# Designing a nanobody against an enoyl-CoA hydratase/isomerase

The target is an enoyl-CoA hydratase/isomerase family protein from Pseudonocardiaceae, possibly a single domain of it. The site spans a helix, a neighbouring strand and a short loop.

Target: MLDLEERDGVAVIHLHGRGHNRLDTQLLWRLAAAMEFVGPSRPVVLTGHRATFAIGAEVAPPGAGDLLAAQDTALRAVSGHPAPVIAAVNGDAIDTGFALAAAADFRLMERGLIGTVFSPRGAAPLSAAARELVHSAFVRCGVPTPSGALAFTAAEVESAGFVERPRRVAHLLDEAVRHARGIVRIPQQA

Starting nanobody: QVQLVESGGGLVQAGGSLRLSCAVSGRTPSNPAVGWFRQAPGKEREFVATIEWLFEITLYADSVKGRFTISRDTAKNMVFLQMNSLKIEDTALYYCAVLDLSRGGDVKNAADYDYWGQGTQVTVSS

Predicted starting complex, target first:
């Protein structure tokens, strides 16, 4: 499920995925459609639900190909969006959710873990776009070749310069909207 | 070419309800947004609501949020605007319009919509 609202000219997309906000094929297609719907000139804030920003979906054969295609489509739509995209990371951003946060231009992180985790059912599948974003994010966090699954606290990735923290408790979304507006405030002078 | 025909307008007392319909025909874009705009006498056209056809992603003007609901029927190629708790300020000529999302554009900006209907009048009396 995906909800869209507007706040002060900024499109706010709320991700309400099944389970613990999993980025399954349907949610990823809806996200890609939402990015097109908001249009190229509108800044975007992406945020999750409750304690989770977004996490990877489990794969049942034969659905892996469709999931990977949906990941590429949605992640490219976010990373290629011409107006500013802010990730308001309200909680856990794991696997595909880590890639999604990395696809934004700016990340404001309130709490939770961000990175990759071990899955007892095997590695979560990542598309080519997701793997590139995850690798780039690990480089920016100072760990270009992790030896296995690796996740960070908000404080750790703030220390690395990958995210910023909200100035005030419980003002994550308001601050994200202000950041999105601030990036588009370009001086009008020649 | 896309053709749009609005219907369902009329006279209604404040607090009442109306349901507007927009029949969409012709060669529609593969990924359209269908929007409702309104224009009161002496004022510019104003965004009311819009819906993305494939996944029903919706957006509303603040002035109508919670009172108006946009929906679509894919089998009939129709878009509806359910208007509840109508106010005198809702009096206007209501237009439906189509935007081809593949060409880009701002779904709230009337100038970015490619095809327009003729409008249906809604008059709210006290």
């Amino acid at each position: 499920m995906l909800d869209l609202e507007e706040r002060d000219g900024v499109a706010v997309i709320h991700l309400h995925g099944r389970g613990h906000n999993r980025l399954d094929t349907q949610l990823l297609w809806r996200l890609a459609a939402a990015m097109e719907f908001v249009g190229p000139s509108r800044p975007v804030v992406l945020t999750g639900h409750r304690a989770t920003f977004a996490i990877g979906a489990e794969v049942a054969p034969p659905g892996a190909g469709d999931l990977l295609a949906a990941q590429d489509t949605a992640l490219r739509a976010v990373s290629g969006h011409p107006a500013p995209v802010i990730a308001a990371v309200n909680g856990d951003a794991i696997d595909t959710g880590f890639a999604l946060a990395a696809a934004a231009d700016f990340r404001l992180m309130e709490r939770g873990l961000i990175g990759t985790v071990f899955s007892p059912r095997g590695a979560a599948p990542l598309s080519a776009a997701a793997r590139e974003l995850v690798h780039s994010a690990f480089v920016r966090c100072g760990v270009p070749t992790p030896s296995g699954a690796l996740a960070f606290t908000a404080a750790e990735v703030e220390s690395a310069g990958f995210v910023e923290r909200p100035r005030r408790v419980a003002h994550l979304l308001d601050e994200a909207v202000r950041h999105a507006r601030g990036i588009v405030r370009i001086p009008q002078q020649a | 070419q896309v053709q749009l025909v609005e219907s369902g307008g009329g006279l209604v007392q404040a607090g009442g309800s109306l349901r507007l319909s927009c029949a969409v025909s012709g060669r529609t874009p593969s990924n359209p947004a269908v929007g409702w705009f309104r224009q009161a006498p002496g004022k510019e056209r104003e965004f009311v609501a819009t819906i993305e056809w494939l996944f029903e992603i919706t957006l509303y003007a603040d002035s109508v949020k919670g009172r108006f609901t946009i929906s679509r029927d894919t089998a009939k190629n129709m878009v509806f605007l359910q208007m509840n708790s109508l106010k005198i300020e809702d009096t206007a000529l209501y237009y439906c319009a189509v935007l081809d999302l593949s060409r880009g554009g701002d779904v709230k900006n009337a100038a970015d919509y490619d095809y327009w209907g003729q409008g249906t009048q809604v008059t709210v009396s006290s």

Every structure and binding outcome here is computed, not measured. Numbering is sequential along each chain rather than by an antibody scheme, and residues are the nanobody's unless marked as the target's. Each mutant is made from, and compared with, the best so far, called the working design.

## 1. Glu56Gly

Glu56, in CDR2, has no steady target contact. What does removing its side chain do?

Prediction: The change is computed to be favorable and is kept. Gly56 makes no steady contact either, so contacts do not explain the gain.

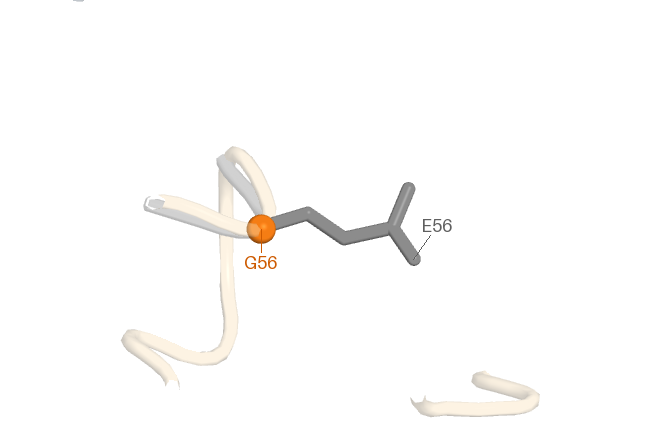
Glu56Gly, with the old side chain gray and the new residue orange; target residues, blue elsewhere, are too distant to be drawn. The close-ups each come from a single predicted structure, whose polar contacts are dashed; the text follows the consensus of the predictions, so the two can differ.

## 2. Thr58Met and Val107Tyr

Thr58 in CDR2 grazes target Leu4 and Phe37, while Val107 in CDR3 packs against Phe37. How do larger residues fare?

Prediction: Predicted affinity decreases sharply, and no reliable pose emerges. Crowding around target Phe37 is plausible, but either change could be responsible.

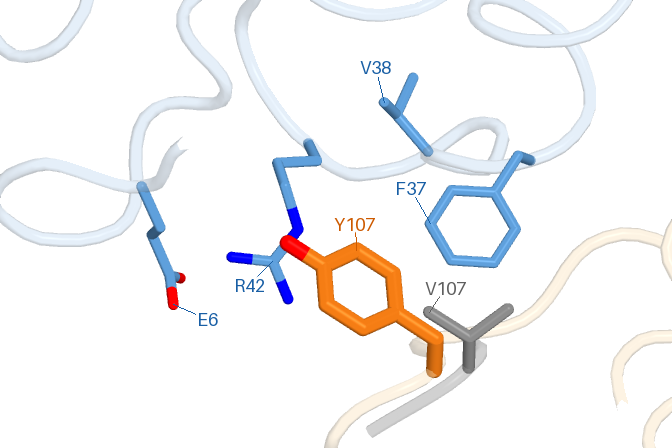
Val107Tyr with target Glu6, Phe37, Val38 and Arg42.

## 3. Asn31Ser and Lys108Leu

Asn31 in CDR1 hydrogen-bonds to target Glu36. Lys108 in CDR3 forms a salt bridge with target Glu6 but lies near target Arg42. What follows from replacing both?

Prediction: The mutant ranks higher and becomes the working design. Ser31 only brushes target Glu36, Leu108 packs against target Arg42, and Asp62 now approaches the like-charged target Glu6. Relieving lysine–arginine repulsion may outweigh the lost bonds, though neither change is tested alone.

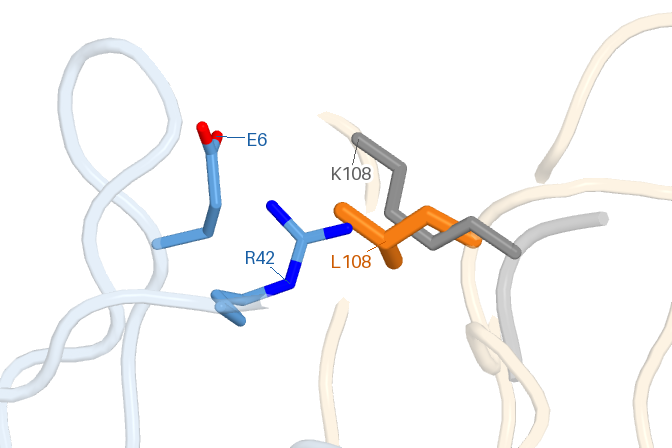
Lys108Leu with target Glu6 and Arg42.

## 4. Ser102Asp

Ser102 in CDR3 now lightly touches target Glu36. What does aspartate do here?

Prediction: The change is computed to be unfavorable. Asp102 sits close to target Glu36, and the two negative charges probably repel.

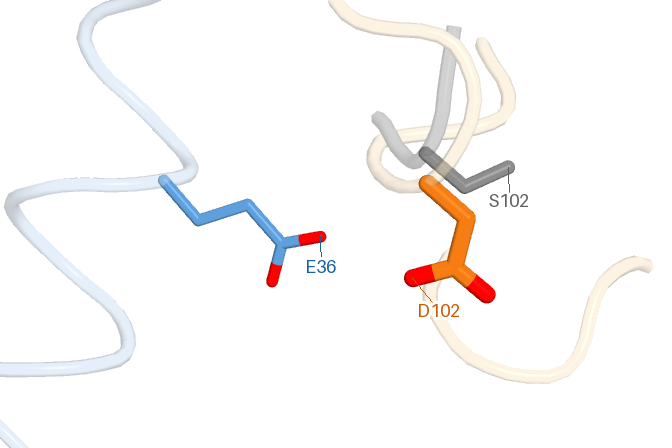
Ser102Asp with target Glu36.

## 5. Thr58Val

Thr58 lies at the fringe of target Leu4 and Phe37. Does swapping its hydroxyl for a methyl matter?

Prediction: The mutant ranks about level and is not adopted. Val58 makes the same glancing contacts, and a new salt bridge from Lys65 to target Glu5 brings no evident benefit.

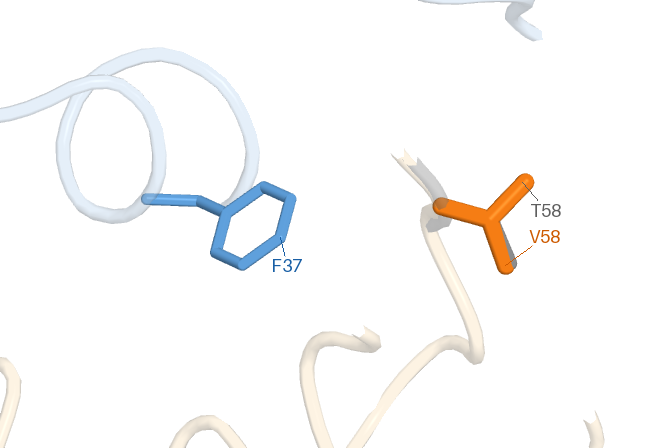
Thr58Val with target Phe37.

## 6. Ala33Phe and Phe55Ile

Ala33 in CDR1 packs against target Phe37. Phe55 in CDR2 rests on target Trp29, Arg30 and Ala33, with a backbone hydrogen bond to Arg30. What if one gains a ring and the other loses it?

Prediction: The predicted loss is large, with no dependable pose. Phe33 may be too bulky, Ile55 may cover the helix poorly, or both.

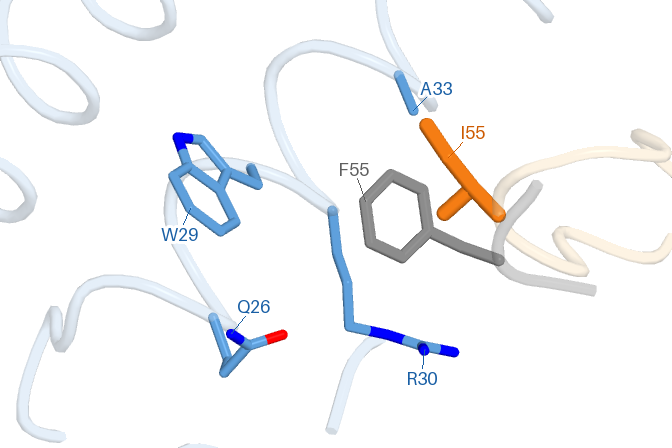
Phe55Ile, overlaid on the earlier pose, with target Gln26, Trp29, Arg30 and Ala33.

## 7. Phe55Tyr and Leu101His

Phe55 lies on the target helix, and Leu101 in CDR3 packs against target Glu36 and Phe37. How do more polar replacements compare?

Prediction: The mutant ranks far lower. Tyr55 retains the phenylalanine's contacts, whereas His101 has no steady ones. Lost hydrophobic packing at 101 is the likelier cause, though it is not isolated.

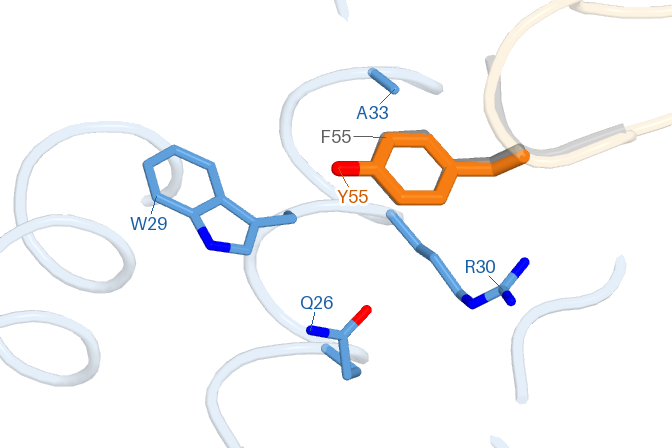
Phe55Tyr with target Gln26, Trp29, Arg30 and Ala33.

## 8. Ile57Gln and Asp106Glu

Ile57 in CDR2 nestles among target Leu4, Ala33, Ala34 and Phe37. Asp106 in CDR3 forms a salt bridge with target Arg42. What do glutamine and glutamate do?

Prediction: Predicted affinity decreases greatly, and the nanobody docks differently. Gln57 meets target Phe118 and Leu150, while Glu106 skims target Pro120 and Arg121. A polar amide probably suits the original hydrophobic patch badly, though the longer acid may contribute.

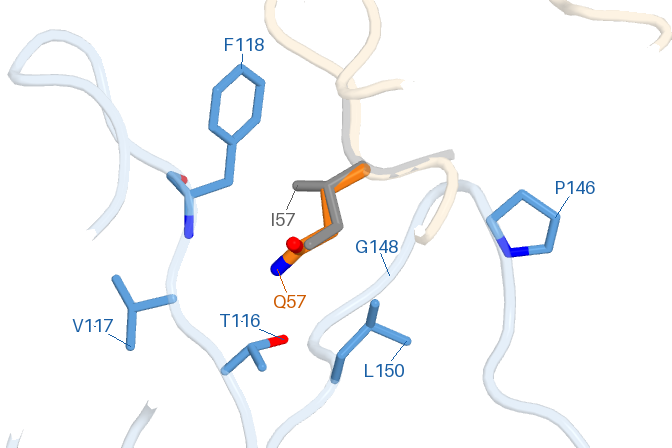
Ile57Gln, with the old binder overlaid on the new pose, near target Phe118 and Leu150.

## 9. Ile57Trp and Leu108Tyr

Ile57 occupies the patch between target strand and helix, and Leu108 leans on target Arg42. How do aromatics fare?

Prediction: The pair is computed to be strongly unfavorable. Trp57 adds contacts with target Leu2 and Arg30, and Tyr108 hydrogen-bonds to target Arg42. However, Phe55 loses its backbone hydrogen bond and Leu59 leaves target Leu4 and Glu5, suggesting that the added bulk displaces CDR2.

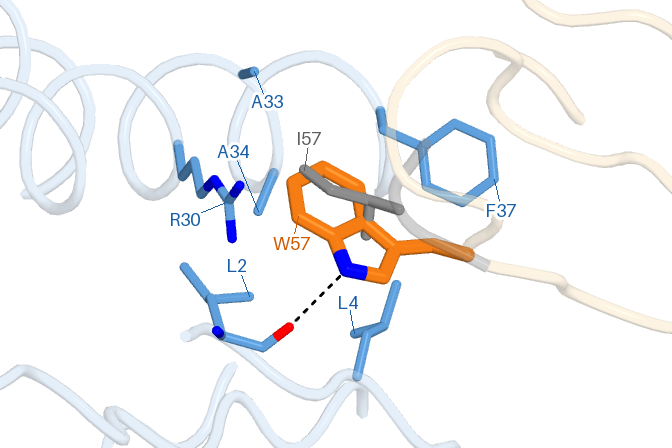
Ile57Trp with target Leu2, Leu4, Arg30, Ala33, Ala34 and Phe37.

## 10. Glu52Ser and Phe55Tyr

In CDR2, Glu52 packs against target Phe37, and Phe55 against target Trp29, Arg30 and Ala33. What happens when both become hydroxyl-bearing residues?

Prediction: A large predicted loss follows, without a trustworthy pose. Tyr55 keeps its contacts in mutant 7, so suspicion falls tentatively on the shortened residue 52.

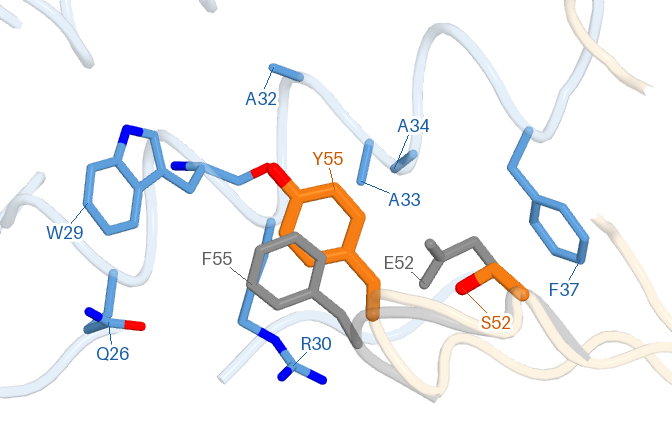
Phe55Tyr and Glu52Ser, overlaid on the earlier pose, with target Trp29, Arg30, Ala33 and Phe37.

## 11. Ala33Met

The methyl of Ala33 touches target Phe37. What does a longer, flexible hydrophobic chain do?

Prediction: The mutant ranks much lower and has no convincing pose. This change stands alone, suggesting little spare room at 33, consistent with mutant 6.

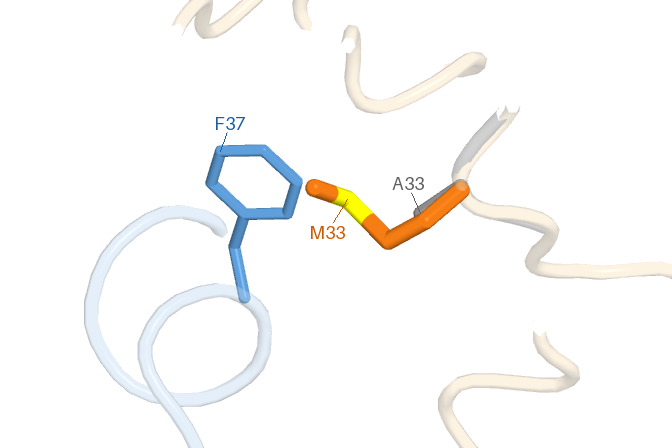
Ala33Met, overlaid on the earlier pose, with target Phe37.

## 12. Glu52Ser and Val107Ile

Glu52 and Val107 both pack against target Phe37. What if the first shrinks and the second grows?

Prediction: Predicted affinity decreases steeply. Both new residues still pack against that ring, so contacts leave the loss unexplained. Ser52 is shared with mutant 10, but is never tested alone.

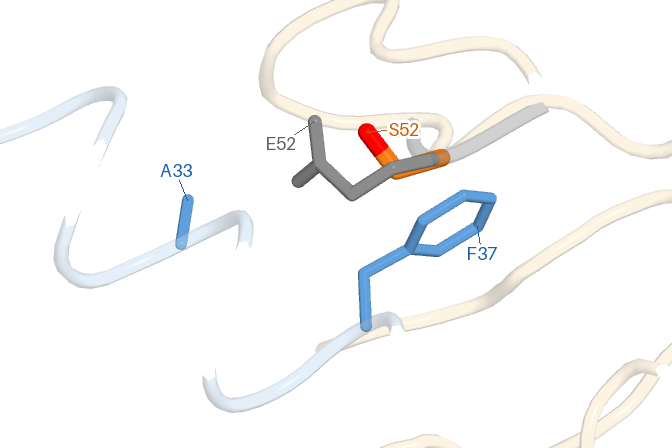
Glu52Ser with target Ala33 and Phe37.

## 13. Arg103Lys and Val107Pro

In CDR3, Arg103 has no steady target contact, while Val107 meets target Phe37. How do lysine and proline compare?

Prediction: There is a predicted gain, and both changes are carried forward. Lys103 stays free of steady contacts, and Pro107 packs against target Phe37. Proline may stiffen the loop without adding bulk, although the gain belongs to the pair.

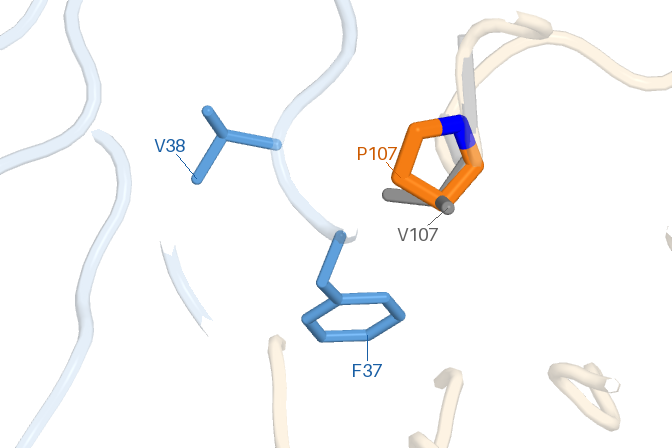
Val107Pro with target Phe37 and Val38.

## 14. Ala33Gly and Pro107Leu

Ala33 and Pro107 both rest on target Phe37. What follows from trimming one and enlarging the other?

Prediction: The combination is computed to be highly unfavorable. Gly33 scarcely reaches target Phe37, while Leu107 packs against it and target Val38. Leu99 gains contact with the ring, but Ile57, Leu59 and Leu101 lose theirs, so the surrounding fit appears disrupted.

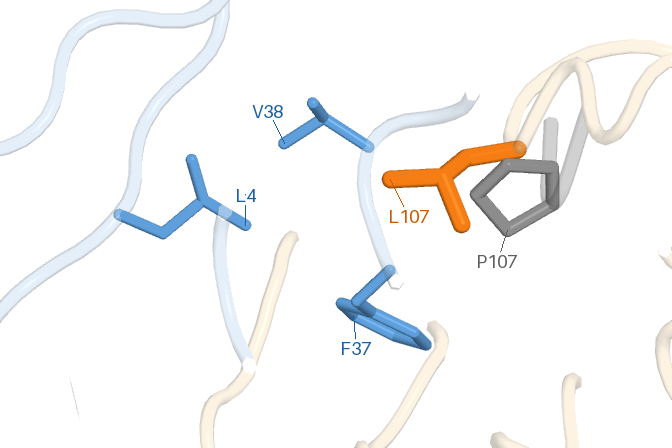
Pro107Leu with target Leu4, Phe37 and Val38.

## 15. Ile57Trp

Ile57 contacts target Leu4, Ala33, Ala34 and Phe37. What does tryptophan do by itself?

Prediction: The predicted loss is large. Trp57 again reaches target Arg30 and hydrogen-bonds to the backbone of target Leu2, and Lys65 gains a salt bridge with target Glu6. Yet Phe55 loses target Trp29 and its backbone hydrogen bond, and Leu59 loses target Leu4. The indole probably wedges its neighbours away, which could also account for mutant 9.

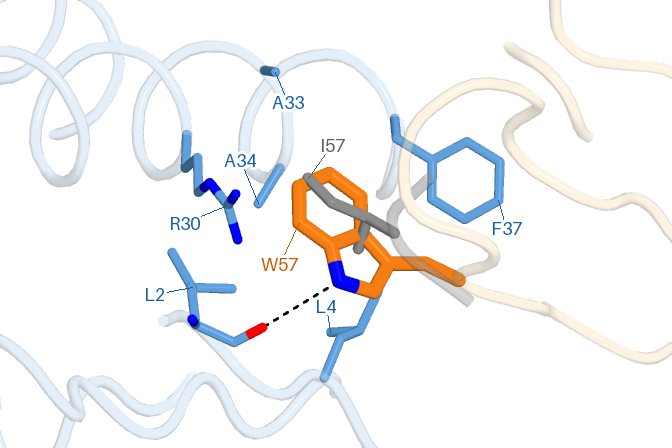
Ile57Trp with target Leu2, Leu4, Arg30, Ala33, Ala34 and Phe37.

## 16. Ile57Trp and Asp106Trp

Ile57 sits in its hydrophobic patch, and Asp106 pairs with target Arg42. How does tryptophan at both fare?

Prediction: The mutant ranks far lower, with no credible pose. Trp57 alone could explain this, and Trp106 also gives up the charge needed for the salt bridge.

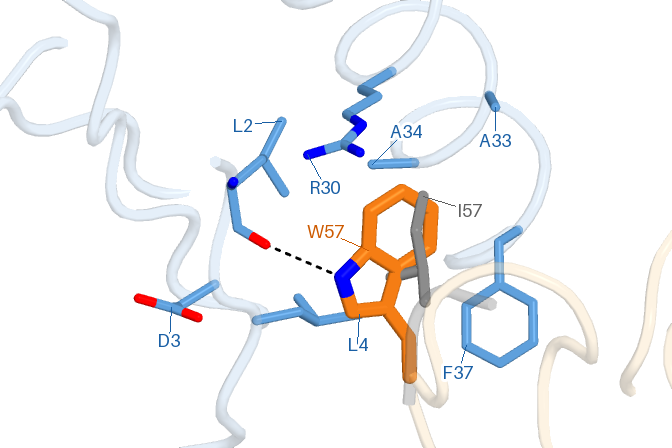
Ile57Trp with target Leu2, Leu4, Arg30, Ala33, Ala34 and Phe37.

## The resulting design

Mutant 13 is the overall best, carrying Asn31Ser, Glu56Gly, Arg103Lys, Val107Pro and Lys108Leu. Its predicted affinity is far above the starting design's, and its interface is confidently modelled.

Final nanobody: QVQLVESGGGLVQAGGSLRLSCAVSGRTPSSPAVGWFRQAPGKEREFVATIEWLFGITLYADSVKGRFTISRDTAKNMVFLQMNSLKIEDTALYYCAVLDLSKGGDPLNAADYDYWGQGTQVTVSS

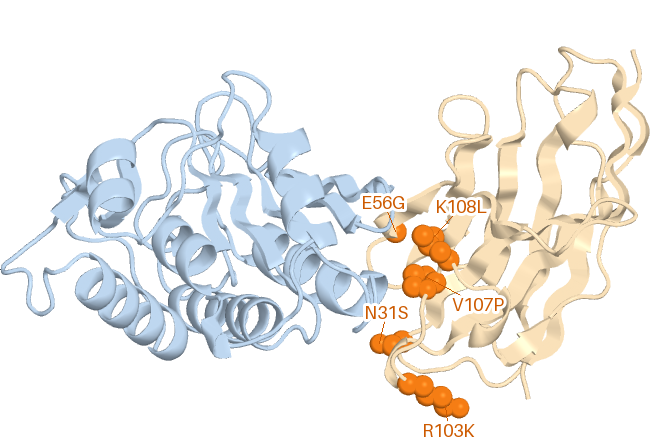
The final complex, with target pale blue, nanobody pale orange and changed side chains as orange spheres.

## What this target wants

The predictions favor close packing around target Phe37, supplied by Ala33, Thr50, Glu52, Ile57, Leu59, Leu101 and Pro107. They favor a small residue at 33, a medium-sized hydrophobic one at 57 and a compact one at 107. Paired changes more tentatively support keeping Glu52, Leu101 and Phe55, whose ring covers target Trp29, Arg30 and Ala33.

At the charged rim, the favored arrangement has Asp106 paired with target Arg42, uncharged Leu108 beside it, and Ser31 hydrogen-bonded to target Glu36. The predictions argue against an acid at 102 and against bulk at 33 or 57, even when a larger side chain makes new contacts of its own.